Nanobody substitutions against a bacterial DUF2185 protein

The target is a bacterial DUF2185 domain-containing protein, and the sequence used here may cover only one domain of it. The binding site spans several strands with their neighbouring loops and helices, and it mixes hydrophobic side chains with many acidic ones.

Target sequence: MKLNDESDNKPVITTRYVLDANSLITYVVYDEDGDWQFFSDEDITESDACVVSVKQILELDDSLNELDLKPGQAAERSDADAPWQTIKQKSSRNNSFAEDDEN

Starting nanobody (VHH) sequence: QVQLVESGGALVQPGGSLRLSCAASGRTSDVSIFRWYRQAPGKEREWVAYIDLDRNKPLYEDSVKGRFTISRDDARNTVYLQMNSLKPEDTAVYYCAAIDLRGRGTPNYWGQGTQVTVSS

Predicted starting complex, target first:
Amino acid sequence: MKLNDESDNKPVITTRYVLDANSLITYVVYDEDGDWQFFSDEDITESDACVVSVKQILELDDSLNELDLKPGQAAERSDADAPWQTIKQKSSRNNSFAEDDEN
Amino acid sequence: QVQLVESGGALVQPGGSLRLSCAASGRTSDVSIFRWYRQAPGKEREWVAYIDLDRNKPLYEDSVKGRFTISRDDARNTVYLQMNSLKPEDTAVYYCAAIDLRGRGTPNYWGQGTQVTVSS
């Protein structure tokens, strides 16, 4: 799924650090349920979570137009000039006790 | 672990109203974004409404705007979907979902769904 093929009004999940502090988006998830999630490097709590539209998140960072992820994939980059690197984040287990792919 | 249980689904006539509830239990302080989805027969599951802790910025799918209202009651750990002016096209199984962002995007928690049927 390409992010820029999503409906402009579709909700996505991000953080107050991205929205209010202009923190760089460094980690993106397209989860197995079809939700897009956008993170910066800060540690987060539940109170930092925010919902915005696809249109709003694309306006924050033009590099996001490059993203093309399958459900259960993520992308990461080390800085604003680094390319996005797709990671296969798939728990193929039944999710009663999921392990990291790094096992 | 978080458990979600939807309730309030029923058979109603066109133009009627229903209020759906999503009761959260377990480690509810770990989740912050609540959503309603629906799945009609033969269709893909689609988002309906999202709410975060700010509560004054809910997002709605275009076909439900002005008819549906999502809200939270933090004291009861419950999210609601008030559905007014119901149409046959609103017939679906309605699902509540929540997310724990501390793990950087997983897991999502889902309820089992509640059936809403709009027909005369």
């Amino acid at each position: 799924m390409k992010l820029n093929d999503e409906s402009d009004n579709k909700p996505v999940i991000t953080t107050r650090y991205v929205l209010d502090a202009n923190s760089l988006i460094t980690y993106v998830v397209y989860d197995e349920d079809g939700d897009w999630q956008f993170f910066s490097d800060e540690d987060i709590t539940e109170s930092d979570a925010c919902v915005v539209s696809v249109k709003q998140i694309l306006e924050l960072d033009d590099s996001l137009n490059e993203l093309d992820l399958k459900p259960g994939q993520a992308a990461e980059r080390s800085d604003a000039d680094a390319p996005w690197q797709t990671i296969k984040q798939k728990s193929s287990r039944n999710n009663s006790f999921a392990e990291d792919d790094e096992n | 672990q978080v458990q979600l249980v939807e309730s309030g689904g029923a058979l109603v006539q066109p133009g009627g109203s229903l209020r759906l509830s999503c009761a959260a239990s377990g480690r509810t302080s770990d989740v912050s974004i609540f959503r309603w989805y629906r799945q009609a027969p033969g269709k893909e599951r689609e988002w309906v409404a999202y709410i975060d802790l700010d509560r004054n910025k809910p997002l709605y799918e275009d076909s439900v705007k002005g008819r549906f209202t999502i809200s939270r009651d933090d004291a009861r750990n419950t999210v609601y979907l008030q559905m007014n002016s119901l149409k046959p096209e609103d017939t679906a199984v309605y699902y509540c979902a929540a997310i724990d962002l501390r793990g950087r995007g997983t897991p999502n928690y889902w309820g089992q769904g509640t059936q809403v049927t709009v027909s005369s």

However plausible they look, all structures and binding effects described here are computed rather than measured. Numbering runs sequentially along each chain and follows no antibody scheme.

In the starting model, binder I33, I99 and L101 gather around target I13, while binder W47, Y50 and L59 cover target P11. Binder R35 and R45 form salt bridges with target D35 and D33, respectively. Each variant makes one substitution in the incumbent, the best binder design so far, and is compared with it.

1. N108→P changes a CDR3 asparagine that hydrogen-bonds to target D33. The variant's predicted affinity is lower than the incumbent's, so N108 stays. Proline only grazes target D31 and D33, although binder T106 gains a contact with target S92. The likely cost is the lost hydrogen bond, which proline cannot donate, perhaps together with the constraint its ring puts on the backbone.

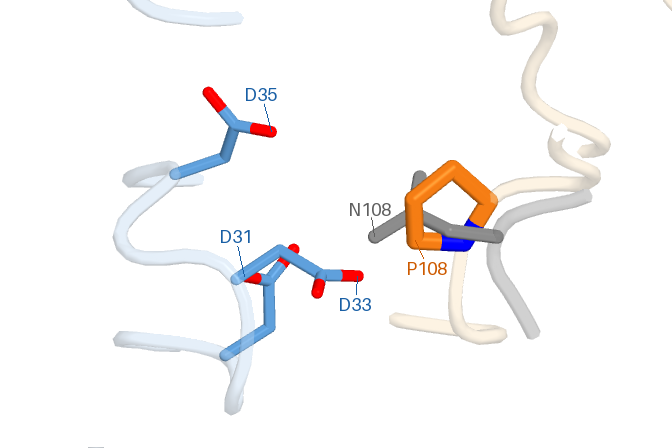
N108→P with target D31, D33 and D35; in the close-ups the old side chain is gray, the new one orange and target residues blue. Throughout, dashed lines are the polar contacts of just the one model drawn; the text follows the consensus of the predictions, so the two can differ.

2. R102→S shortens a CDR3 arginine that lightly brushes target I44. The computed verdict is that the change is inconsequential, and it is not kept. The serine's backbone hydrogen-bonds to target E46. The long charged side chain probably contributes little here, or the new bond makes up for its loss.

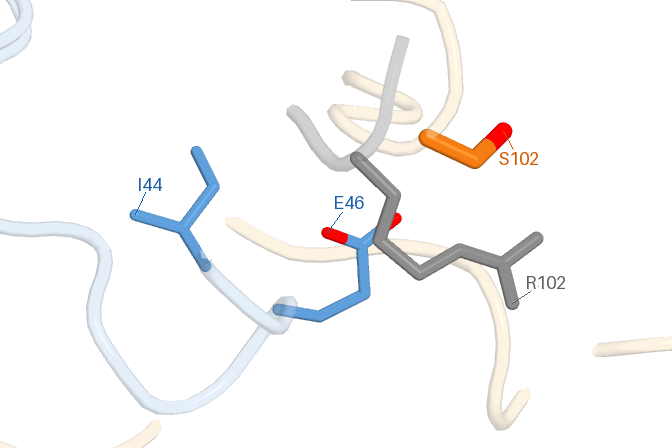
R102→S with target I44 and E46.

3. L53→E puts an acid in CDR2, in place of a leucine with no persistent target contact. Applied to the incumbent, it is predicted to be binding-neutral, and L53 stays. Glutamate finds no lasting partner either, and binder S32 loses its hydrogen bond to the backbone of target E46. The position seems peripheral enough to accept a negative charge, even against an acidic target.

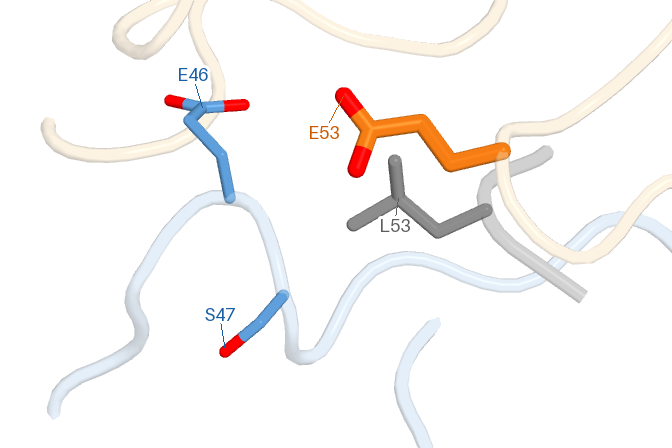
L53→E with target E46 and S47.

4. I99→N swaps a CDR3 isoleucine resting against target I13 for a polar amide. By the model's reckoning, the variant is a far weaker binder than the incumbent, and it is dropped. The complex cannot be modelled reliably, so the asparagine's contacts are unknown. A short polar group is plausibly a poor cover for target I13, since it must shed water and offers little nonpolar surface in return.

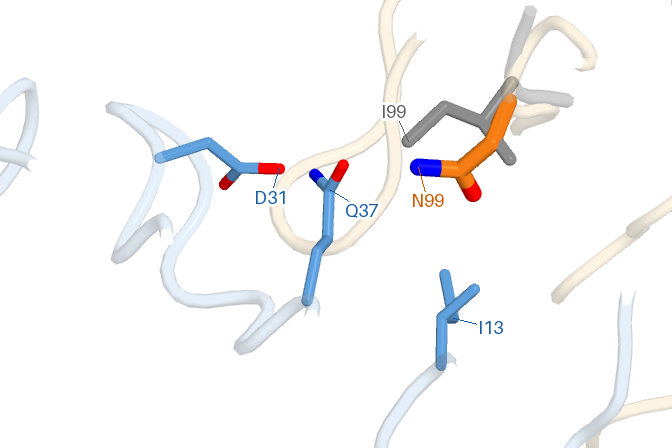
I99→N laid onto the incumbent's pose, with target I13, D31 and Q37.

5. R104→H alters a CDR3 arginine that lies against target Y27 and F39 and hydrogen-bonds to the backbone of target S40, D41 and E42. Under this substitution, predicted binding is essentially unaffected, and R104 stays. Histidine keeps only the contact with target Y27, and binder S32 loses its bond to the target E46 backbone. The arginine's hydrogen bonds may be worth little overall, as is common where water competes for the same partners.

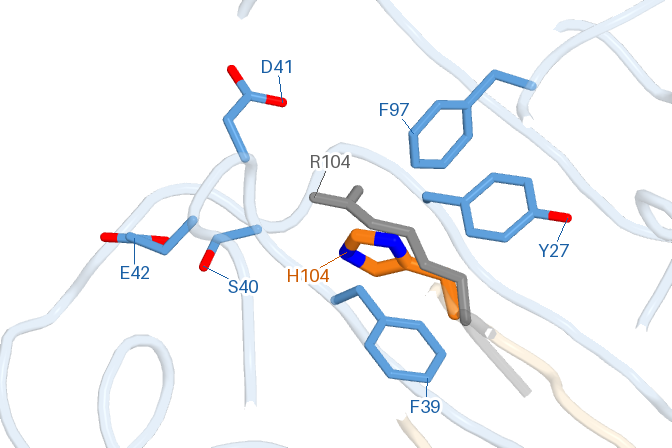
R104→H with target Y27, F39, S40, D41, E42 and F97.

6. V31→N replaces a CDR1 valine that just reaches target E46. Seemingly, the variant's modelled affinity is about the same as the incumbent's, and V31 remains. Asparagine has the same glancing contact. Elsewhere, binder S32 and D52 no longer pack against target E46 and C50, respectively, and binder R104 loses its bond to the target E42 backbone. Neither these contacts nor the valine's nonpolar character appears decisive.

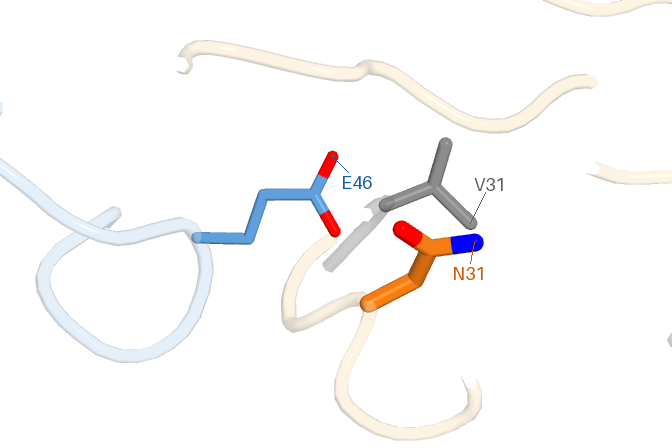
V31→N with target E46.

7. G105→H adds a side chain to a CDR3 glycine whose backbone hydrogen-bonds to target Q37. The predicted verdict is detrimental, so glycine is retained. No dependable bound arrangement emerges for the variant. The ring may crowd the target, or the loop may need a backbone shape that glycine adopts most easily.

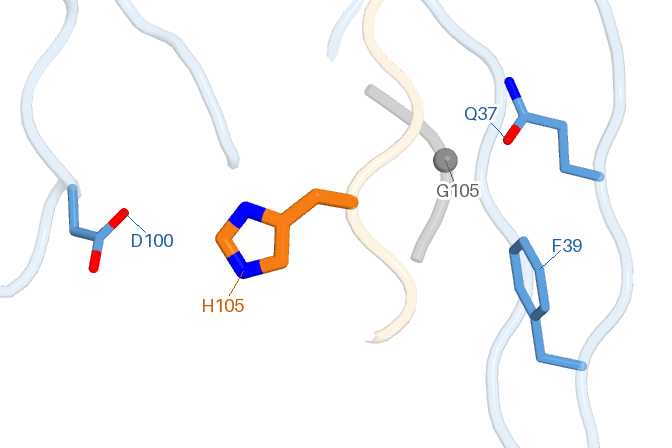
G105→H laid onto the incumbent's pose, with target Q37, F39 and D100.

8. L53→V trims the CDR2 leucine that has no stable partner on the target. Applied to the incumbent, it is binding-neutral in the model and is not adopted. Valine skims target E46, and the bond from binder S32 to that residue's backbone is lost. With glutamate and valine both tolerated, position 53 seems to have little influence.

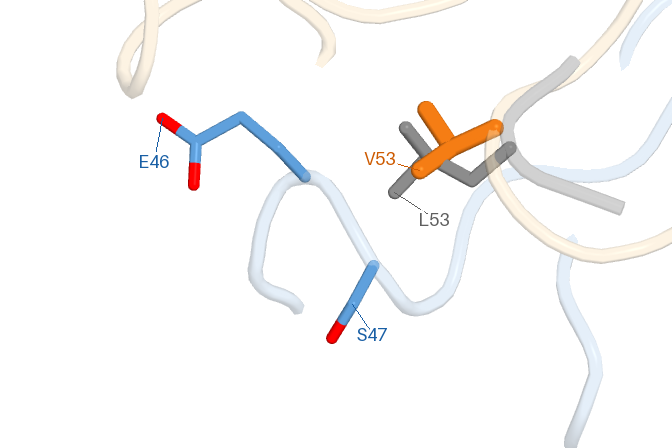
L53→V with target E46 and S47.

9. L101→T places a smaller, hydroxyl-bearing residue in CDR3, where leucine nestles among target I13, F39 and A49. By the model's reckoning, this variant binds far more weakly than the incumbent, and L101 stays. Its placement on the target is too uncertain for contacts to be read. Threonine probably underfills this hydrophobic patch and brings a hydroxyl into surroundings that suit it poorly.

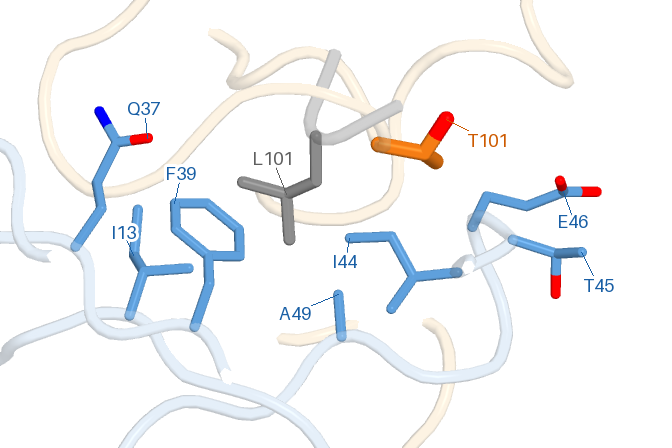
L101→T laid onto the incumbent's pose, with target residues including I13, F39, I44 and A49.

10. R104→L removes the charge from the CDR3 arginine that meets target Y27, F39 and the backbone from S40 to E42. Under R104→L, computed binding is about unchanged, and the incumbent stands. Leucine sits against target Y27, F39 and K90 without the arginine's hydrogen bonds. Binder L101 loses its packing with target F39, and binder G105 its bond to target Q37. Arginine, histidine and leucine all reach target Y27 and fare alike, which suggests that packing is enough here.

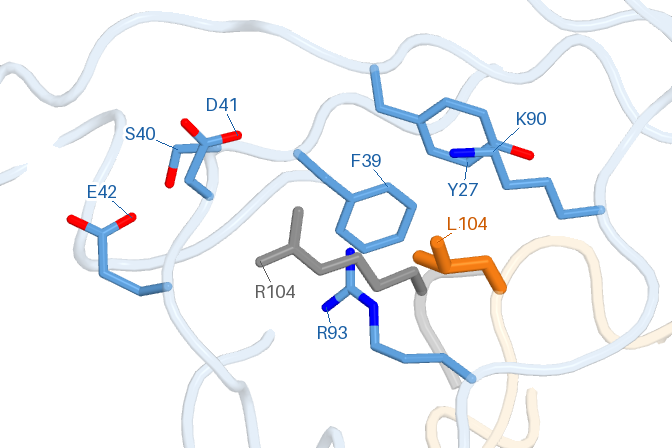
R104→L with target Y27, F39, S40, D41, E42, K90 and R93.

11. P107→I exchanges a CDR3 proline that makes no sustained contact with the target. The variant's predicted affinity is higher than the incumbent's, and it becomes the new incumbent. Isoleucine has no regular partner either, but its neighbours shift. Binder R104 now packs against target D41, and binder T106 takes over from G105 in hydrogen-bonding to target Q37. The benefit is presumably indirect, with the loop settling differently once the proline ring is gone.

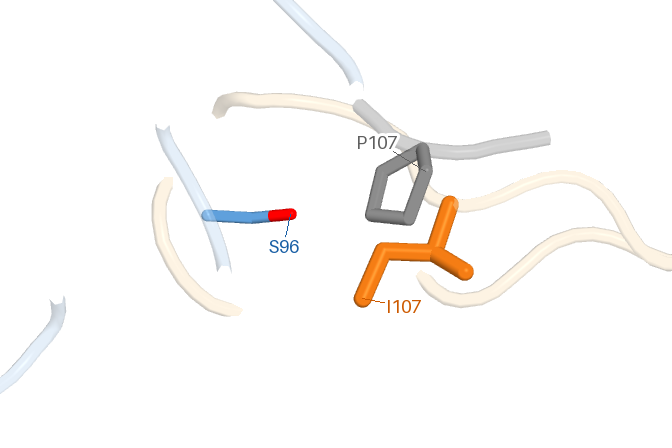
P107→I with target S96.

12. I33→Y puts an aromatic ring in CDR1, where isoleucine fits against target I13, A49, C50 and V51. The computed verdict is strongly detrimental, and I33 is kept. The model gives no trustworthy picture of the bound variant. Tyrosine is likely too long and rigid for a space that a compact aliphatic side chain already fills.

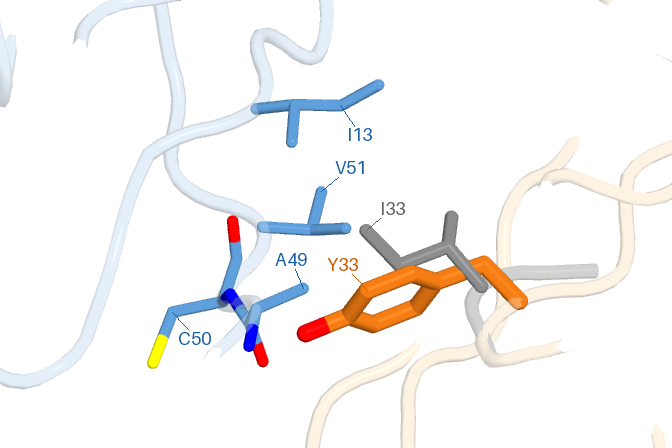
I33→Y with target I13, A49, C50 and V51.

13. R35→Y replaces the CDR1 arginine that forms a salt bridge with target D35. Applied to the incumbent, it is predicted to disfavor binding heavily, and it is discarded. The variant has no well-defined position on the target. A neutral ring cannot replace the charge pairing, and it may leave the target's aspartate poorly compensated within the interface.

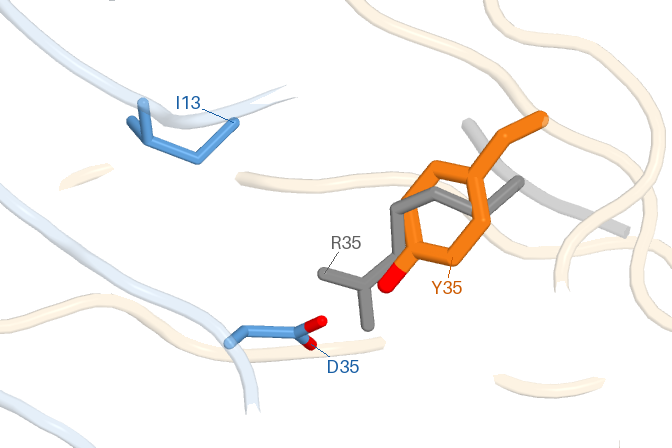
R35→Y with target I13 and D35.

14. R55→D reverses the charge of a CDR2 arginine that, in the incumbent, pairs with target D20 and leans on target C50. By the model's reckoning, the variant is a much weaker binder, so R55 remains. Its contacts cannot be assigned with confidence. The probable cause is that a salt bridge gives way to repulsion from target D20, while the shorter side chain also offers less packing surface.

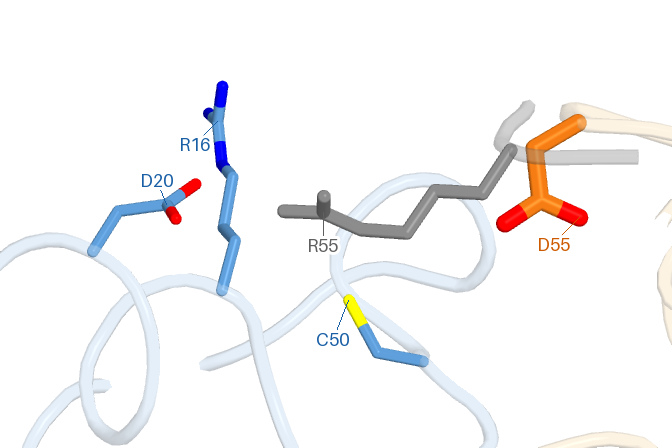
R55→D with target R16, D20 and C50.

15. I99→Y enlarges the CDR3 isoleucine that contacts target I13. Under this substitution, predicted binding is better, and the variant becomes the incumbent, carrying both I107 and Y99. Tyrosine still covers target I13, also lies against target D35, and hydrogen-bonds to target D31 and D35. Its ring apparently preserves the nonpolar contact while delivering a hydroxyl to the acids. Asparagine can also donate hydrogen bonds, but it lacks this reach and surface, which may explain its opposite result.

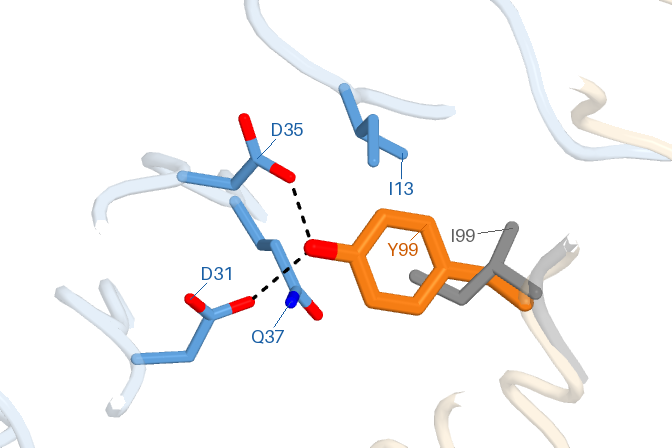
I99→Y with target I13, D31, D35 and Q37.

16. D30→S removes a CDR1 acid that makes only faint contact with target E46. Seemingly, the variant's computed affinity is lower than the incumbent's, and D30 is retained. Serine touches target E46 just as faintly. Removing a negative charge near a glutamate might be expected to help, and the contacts do not explain the loss.

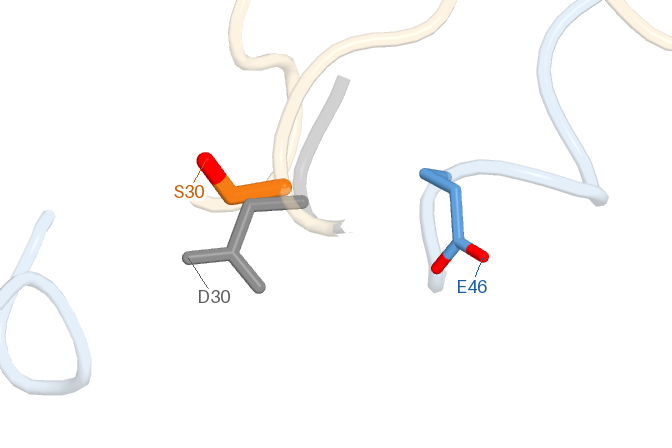
D30→S with target E46.

17. L101→I moves the branch point of a CDR3 leucine that, in the current incumbent, only loosely meets target I13, Q37, F39, I44 and A49. The predicted verdict is beneficial, and the substitution is carried forward. Isoleucine packs against target I13, F39, I44 and A49, and binder R102 gains a contact with target T45. Its shape likely fits the patch better. Threonine branches at the same carbon yet fares badly in the starting design, so nonpolar bulk seems to be needed as well.

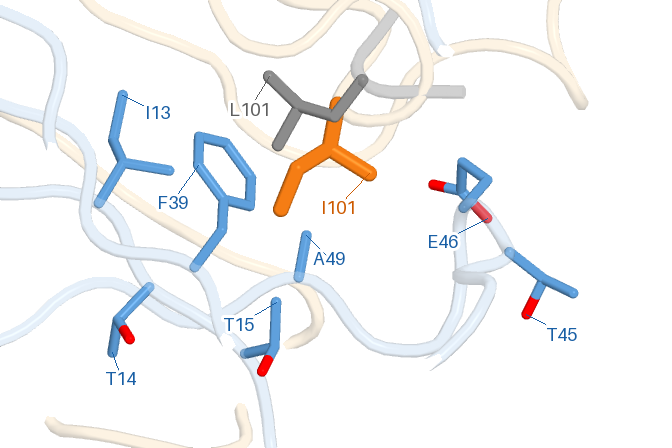
L101→I with target I13, T14, T15, F39, T45, E46 and A49.

The best design overall combines P107→I, I99→Y and L101→I, all in CDR3. It is predicted to bind far better than the starting nanobody, and its interface is modelled with confidence.

Final sequence: QVQLVESGGALVQPGGSLRLSCAASGRTSDVSIFRWYRQAPGKEREWVAYIDLDRNKPLYEDSVKGRFTISRDDARNTVYLQMNSLKPEDTAVYYCAAYDIRGRGTINYWGQGTQVTVSS

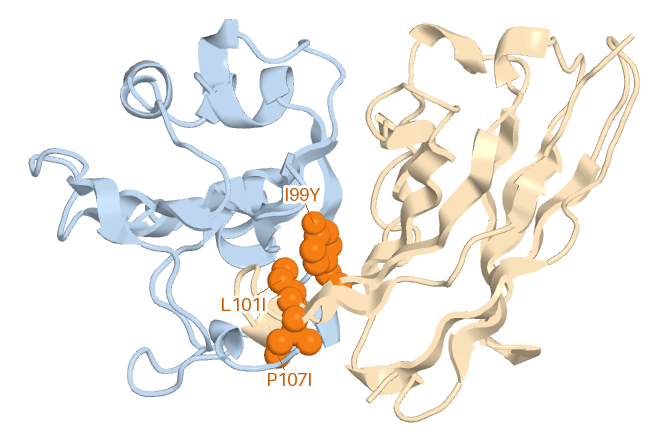
The whole final complex, with the target pale blue, the binder pale orange and the side chains that differ from the start as orange spheres.

The predictions favor a closely fitted hydrophobic centre over target I13. Binder position 33 suits a compact aliphatic residue, with isoleucine also reaching target A49 and V51. Binder position 101 does best with isoleucine, which extends the packing to target F39 and I44. At binder position 99, tyrosine is preferred, apparently because it links this centre to target D31 and D35.

Around that centre, the predictions favor arginines facing the target's acids: binder R35 against target D33 and D35, and binder R55 against target D20. In CDR3 they favor keeping G105 and N108, which hydrogen-bond to target Q37 and D33, respectively. They also prefer isoleucine to proline at binder position 107, which touches target E99 in the final model. Binder D30 is favored over serine for reasons that remain unclear. Binder Y37, R45, W47, Y50, L59 and W110 also line the interface, but no variant tests them.

Binder positions 31, 53, 102 and 104 tolerate the substitutions tried, without predicted gain. The changes to avoid, according to the models, are small polar residues at binder positions 99 and 101, a bulky ring at 33 or 105, proline at 108, and replacing the arginine with tyrosine at 35 or with an acid at 55.